Interviewer: How does a binder grip a surface where aromatic rings sit among charged side chains and loop backbone? That is the problem posed by this site on a CYTH domain-containing protein from Candidatus Saccharibacteria.

The target sequence is: MKEENMAIEIEGRIPNINPEEVKAKLLAIGAKPLGFYNFRRYVFDPAIGAPHRWLRLRTDGNKTTLTFKEISNDSFSGTEEWEVEVSDFETTLKILENTGIKHRSYQENTRDEYEYHGAKLSIDHWPKLGYLLEIEVEKEEDIYEVTSKLGFKPQDVISTDFASLYRNIGIDVNKCEIMKF

The starting 73-residue minibinder is: SLADLPEDERLPEIGRRLREAAAPARRRVRRDPAARGLSPREREAATYDQAARDLGLSREDTFAYLIYRNRFH

Modelled complex:
């Protein structure tokens, strides 16, 4: 069914972290582990000439979702998303491909997720990009309060978008058909 | 100027400028009575909409950046 999805979060990123050191610090400050996820996904362009509309089939091995996304206007609140759980990743992939919809990319990442005083934190691992700490909060100042408790300086925190992070290491994600370990 | 950059340089540069403009825009939105009922996510979206306006971004450039920013996954 239709879900409204705001395309933007109050968030910060710290690239190039040591995951074991950060995990130890998260646990030491009392952060609550929420789970570890091995994500893999196919991303599809279902309509010719419509880069603002795409599909994602994603699984963590336990839950598989099929998501349609659309950027409907020039507003940061204008992203729409419809998502459903499906029972089988491989069968759904075959259904889509047999209808003539072809994926543009296959991607993998891991996420080790934590909660601390209302902040969501995750240690994310992306191919070629390494490990990043992702911090999502309700108030901007909370980013710096949490990261300082983890031993980071304010200048360690960036908000660079994901496509630009890859571009900074020489990878154009729009031309990358396979992003795996 | 943005118009003088290749497309592959223009979109990252738009992102950089938006991030720089976001801090003053966020303060403005936080104190705006019209934003009082917004969720944190709605307020942050309003912040970036304000940043885009403050920078004078065209609707086309903003739309292209939103695609660039979001369609990876």
């Amino acid at each position: 069914m239709k879900e409204e999805n705001m395309a933007i979060e109050i968030e910060g990123r710290i690239p190039n972290i040591n995951p074991e050191e950060v995990k130890a610090k998260l646990l030491a400050i009392g952060a609550k582990p929420l789970g570890f996820y091995n994500f893999r996904r196919y991303v599809f362009d279902p309509a010719i000439g419509a880069p603002h509309r795409w599909l994602r089939l994603r699984t963590d091995g336990n839950k598989t979702t099929l998501t349609f996304k659309e950027i409907s206007n020039d507003s940061f609140s204008g992203t729409e998303e419809w998502e459903v759980e499906v029972s089988d990743f491989e069968t759904t992939l075959k259904i889509l491909e047999n209808t003539g919809i072809k994926h543009r990319s296959y991607q993998e990442n891991t996420r080790d997720e934590y909660e601390y005083h209302g902040a969501k934190l995750s240690i994310d691992h992306w191919p070629k990009l390494g490990y990043l700490l992702e911090i999502e909060v309700e108030k901007e100042e909370d980013i710096y309060e949490v990261t300082s408790k983890l031993g980071f300086k304010p200048q360690d925190v960036i908000s660079t978008d994901f496509a630009s992070l890859y571009r900074n290491i020489g990878i154009d994600v729009n031309k990358c058909e396979i992003m795996k370990f | 100027s943005l118009a003088d950059l290749p497309e592959d340089e223009r979109l990252p540069e738009i992102g950089r400028r938006l991030r720089e403009a976001a801090a003053p825009a966020r303060r403005r939105v936080r104190r705006d009575p019209a934003a009082r009922g917004l969720s944190p996510r709605e307020r942050e979206a309003a912040t970036y909409d304000q940043a885009a306006r403050d920078l004078g971004l065209s609707r086309e450039d903003t739309f292209a950046y939103l695609i660039y920013r979001n369609r990876f996954h």

Designer: It has to combine nonpolar packing with well-placed polar partners. All structures and binding outcomes here are computed estimates, and none has been measured.

Interviewer: Binder Tyr68, in helix 3, rests on target Ala163 and hydrogen-bonds to Ser164. Judge Y68W: does binding drop?

Designer: No, it is predicted to climb, making this the running best. Trp68 gives up those hydrogen bonds but covers both residues, and its backbone bonds to target Asn174. The larger ring probably fits this target helix better.

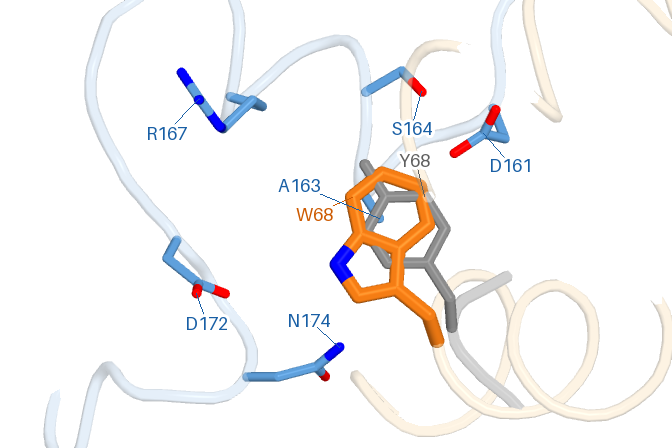
Y68W near target Ala163, Ser164 and Asn174, with the old side chain gray, the new one orange and target residues blue. Only one of the repeated predictions is pictured each time, with dashes for its possible hydrogen bonds; the text follows the consensus of the predictions, so the two can differ.

Interviewer: Binder Ala22 has no lasting target contact, Arg26 pairs with target Glu140, and Tyr48 touches target Ile8 and Phe76. Would A22L+R26A+Y48F be preferred over the running best?

Designer: No, the running best is expected to bind better. Leu22 and Ala26 make no stable contact, and Phe48 retains only target Phe76. The lost salt bridge may matter, but the three effects cannot be separated.

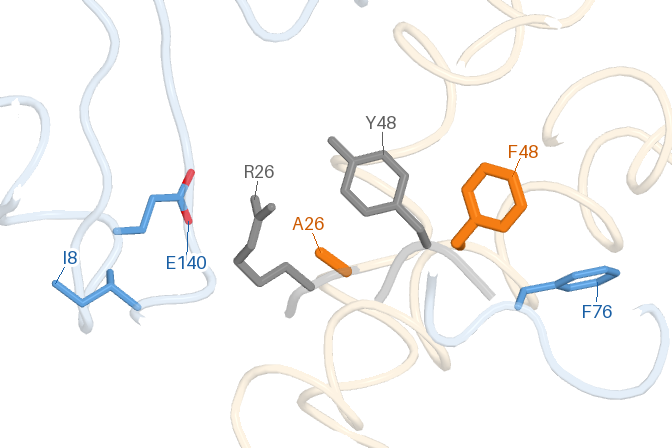
Y48F and R26A with target Ile8, Phe76 and Glu140.

Interviewer: Binder Asp49, in helix 2, hydrogen-bonds to target Ser75 and the Phe76 backbone. D49M: keep or toss?

Designer: Toss; predicted binding worsens. Met49 lies against target Asp74 and Phe76 without either bond, suggesting that this loop needs a polar partner here.

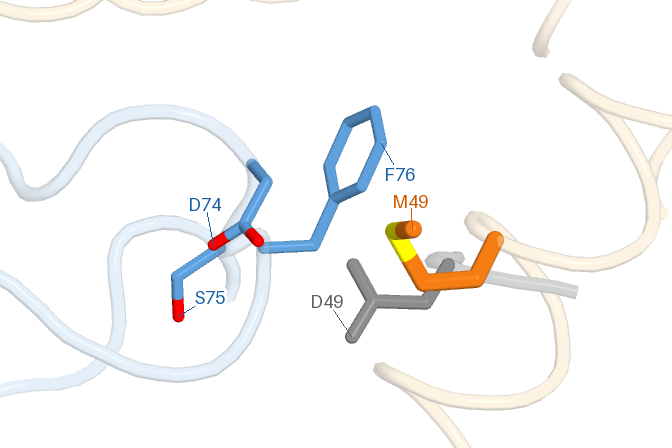
D49M beside target Asp74, Ser75 and Phe76.

Interviewer: Binder Ala23 sits in helix 1, with no persistent target contact. Verdict on A23P?

Designer: Neutral in the prediction, so Ala23 stays. Pro23 also remains off the interface. Proline often strains a helix, but no binding penalty shows here.

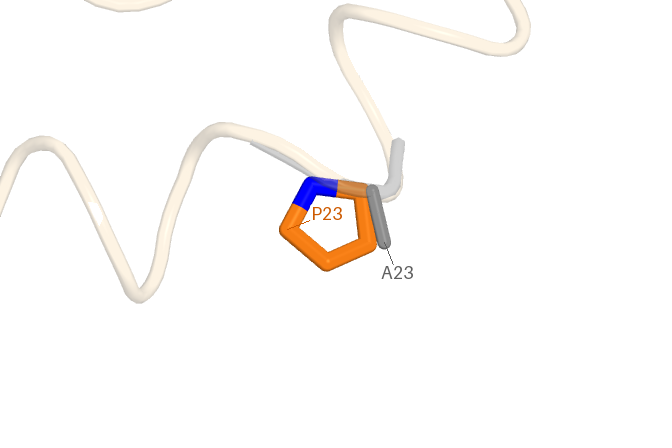
A23P, with no target residue close enough to be drawn.

Interviewer: Binder Asp49 still bonds to that loop, and Ile67 touches target Pro51 and His52. The binder's terminal His73 meets target Trp126, while its backbone bonds to target Arg56 and Lys69. Judge D49Q+I67V+H73I: does binding drop?

Designer: No, computed binding climbs, and all three replacements carry forward. Gln49 hydrogen-bonds to the backbone of target Asp74 and Phe76. Val67 and Ile73 keep their predecessors' partners and add target Ile71 and Arg41, respectively. An amide can both donate and accept hydrogen bonds, which plausibly suits the loop, but no single replacement can claim the gain.

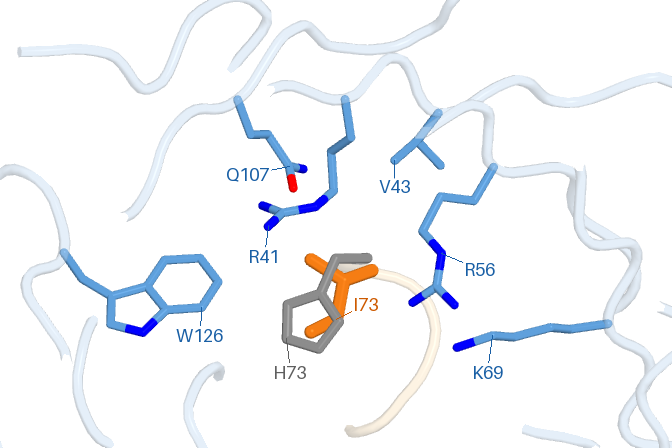
H73I among target Arg41, Arg56, Lys69 and Trp126.

Interviewer: Binder Tyr48, in helix 2, now leans only on target Phe76. Would Y48R be preferred over the running best?

Designer: No, the running best is predicted to bind far better. Arg48 bonds to the backbone of target Asp74, but neither it nor binder Leu18 touches Phe76. Other binder residues meet that ring instead, apparently a poor substitute for its original nonpolar cover.

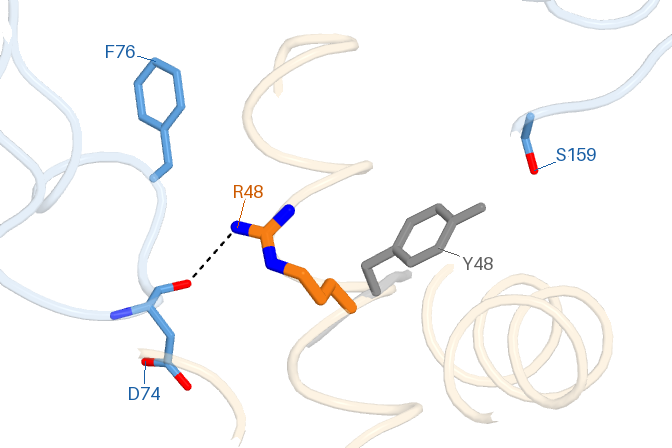
Y48R with target Asp74, Phe76 and Ser159.

Interviewer: Binder Arg59, in helix 3, lies against target Asp74 and forms a salt bridge with it. R59K: keep or toss?

Designer: Either; modelled binding is about the same, and Arg59 stays. Lys59 still touches Asp74, though without the salt bridge. A long, positive side chain nearby may be enough.

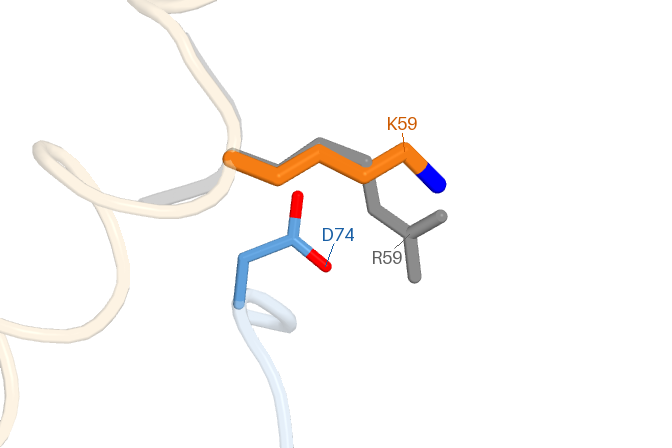
R59K beside target Asp74.

Interviewer: Binder Arg71, ending helix 3, forms a salt bridge with target Asp45, bonds to the Pro51 backbone, and contacts Trp54, Arg104 and Asn174. Verdict on R71W?

Designer: Detrimental, by prediction. Trp71 settles against target Arg104, Val173 and Asn174, losing the salt bridge and hydrogen bonds. Its bulk seemingly cannot make up for them.

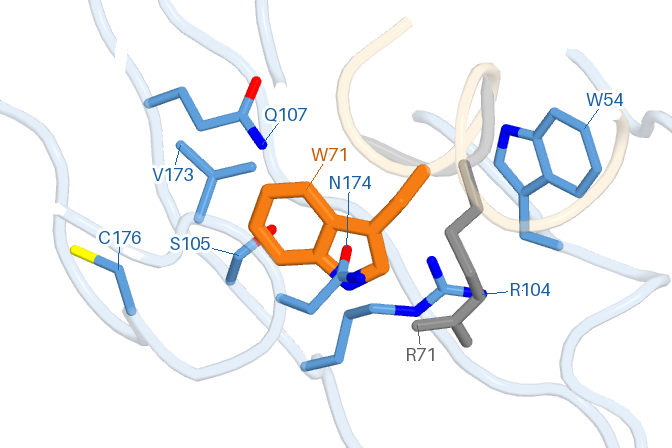
R71W near target Trp54, Arg104, Val173 and Asn174.

Interviewer: Binder Arg26 pairs with target Glu140, Trp68 covers target Ala163 and Ser164, and Ile73 touches target Arg41 and Trp126. Judge R26Y+W68Y+I73V: does binding drop?

Designer: No, it is expected to hold steady, leaving the running best unchanged. Tyr26 trades the salt bridge for packing with target Met6, Ile8 and Glu140. Tyr68 regains its bonds to target Ser164 but loses Asn174, while Val73 keeps its packing and loses the backbone bond to target Arg56. Gains and losses may cancel.

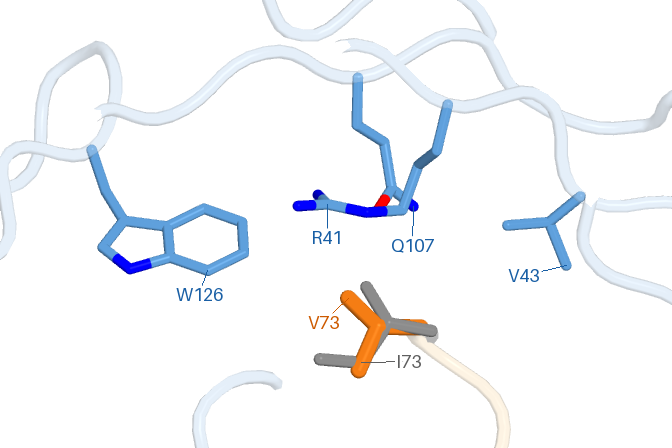
I73V with target Arg41, Val43, Gln107 and Trp126.

Interviewer: Binder Leu18, in helix 1, sits against target Phe76. Would L18D be preferred for engaging the target?

Designer: No, predicted binding is far worse. The variant cannot be placed reliably on the target, so its contacts are unknown. A carboxylate is probably costly to bury beside that nonpolar ring.

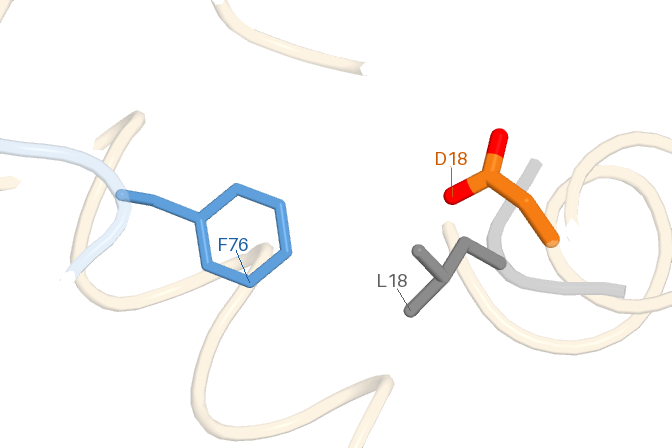
L18D beside target Phe76, with the variant laid onto the earlier design's pose.

Interviewer: Return to binder Arg71 and its polar links to target Asp45 and Pro51. R71V: keep or toss?

Designer: Toss; computed binding weakens. Val71 still touches target Trp54, and its backbone still bonds to Arg104, but both side-chain links disappear. With large and small nonpolar replacements both falling short, arginine's polar reach looks important.

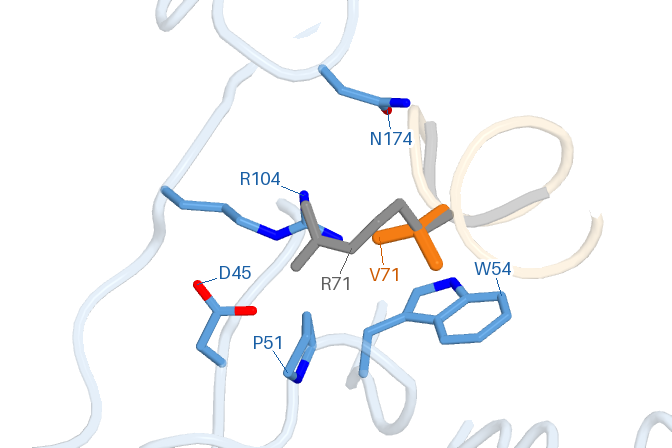
R71V among target Asp45, Pro51, Trp54 and Arg104.

Interviewer: In binder helix 3, Arg59 pairs with target Asp74, Tyr65 grazes target Phe76 and Asp161, and Asn70 meets target Trp54 and Ile71. Verdict on R59N+Y65F+N70V?

Designer: Strongly detrimental, as modelled. Asn59 loses hold of the target, Phe65 only brushes target Asp161 and Ser164, and Val70 keeps the same partners. Binder Gln49 also loses its bonds to the loop backbone. A loosened grip on that loop could explain the drop, though the responsible replacement is unclear.

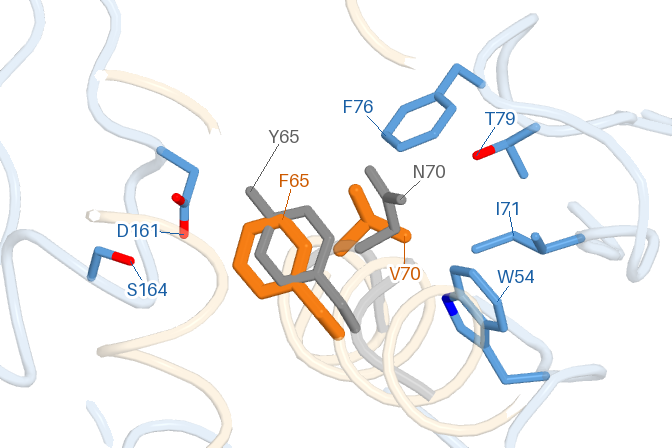
N70V and Y65F near target Trp54, Ile71, Phe76 and Asp161.

Interviewer: Take binder Arg59 alone, bridged to target Asp74. Judge R59M: does binding drop?

Designer: Yes, it is predicted to drop. Met59 merely skims target Asn73, and binder Thr62 and Phe63 both let go of Asp74. Set beside lysine, this suggests that length without positive charge is insufficient.

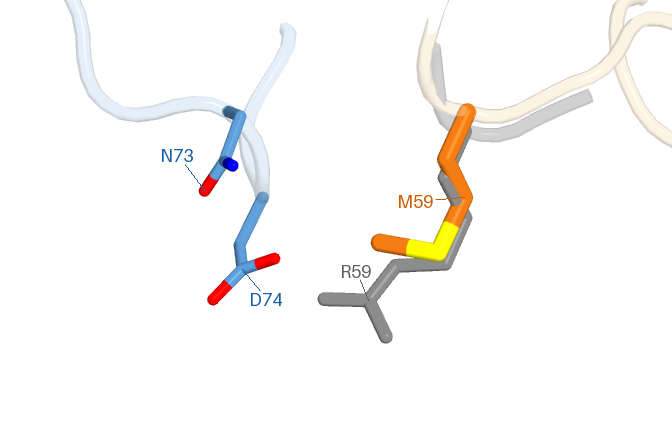
R59M beside target Asn73 and Asp74.

Interviewer: Binder Trp68 covers target Ala163 and Ser164, with its backbone bonded to Asn174. Would W68Y alone be preferred over the running best?

Designer: No, the tryptophan design is expected to bind better. Tyr68 recovers its hydrogen bonds to target Ser164, but both it and binder Arg71 lose target Asn174. This agrees with Y68W, and implies that R26Y+I73V together offset the cost of tyrosine earlier.

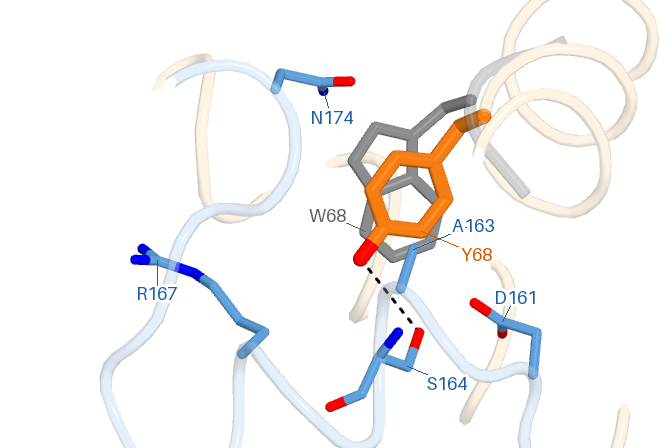
W68Y with target Ala163, Ser164 and Asn174.

Interviewer: The binder's Glu9 grazes target Arg167, while its Pro40 and Arg41, in helix 2, both touch the target's own Glu9. E9P+P40L+R41I: keep or toss?

Designer: Toss; predicted binding worsens greatly. Pro9 still only grazes Arg167, and neighbouring binder Asp8 loses its backbone bond there. Leu40 shifts to target Ile10, Glu138 and Lys139, while Ile41 scarcely reaches target Ile8 and Glu9. Removing a positive charge near acidic residues may hurt, as may moving a proline, but neither is isolated.

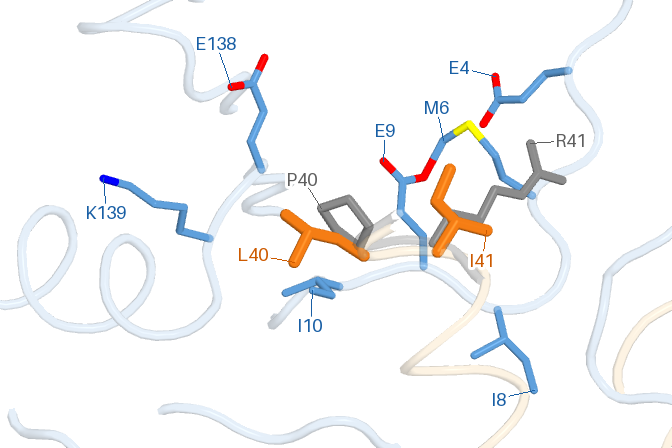
P40L and R41I near target Ile8, Glu9, Ile10, Glu138 and Lys139.

Interviewer: Which design comes out best overall?

Designer: The one carrying D49Q+I67V+Y68W+H73I. It is predicted to bind far better than the start, with a confidently modelled interface.

Its sequence is: SLADLPEDERLPEIGRRLREAAAPARRRVRRDPAARGLSPREREAATYQQAARDLGLSREDTFAYLVWRNRFI

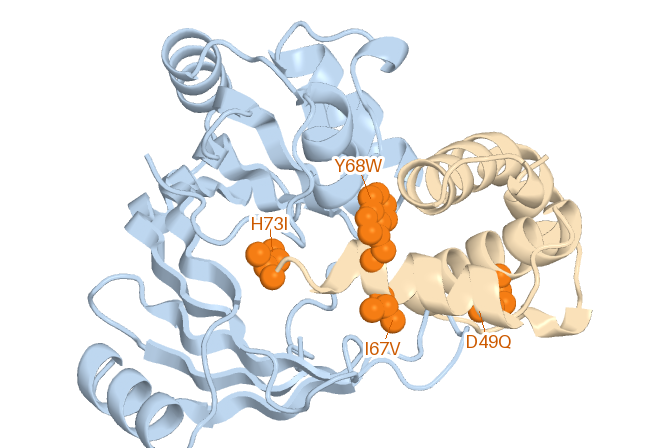
The whole final complex, with the target pale blue, the binder pale orange and side chains that differ from the start as orange spheres.

Interviewer: So what does this target want from a binder?

Designer: The predictions favor a mixed grip on the target loop around Phe76. That means nonpolar cover from binder Leu18 and Tyr48, a hydrogen-bonding side chain such as glutamine at binder position 49, and arginine or lysine at 59, facing target Asp74.

Along binder helix 3, they favor tryptophan over tyrosine at 68, and arginine at 71 to reach target Asp45 and Pro51. Binder Val67 and Ile73 add nonpolar packing, although their benefit appears only alongside Gln49. Binder Phe63, Leu66 and Phe72 also carry much of the modelled interface, but no variant tests them.

The predictions argue against charged side chains at binder positions 18 and 48, and against nonpolar ones at 49, 59 and 71, where packing does not appear to replace a polar partner.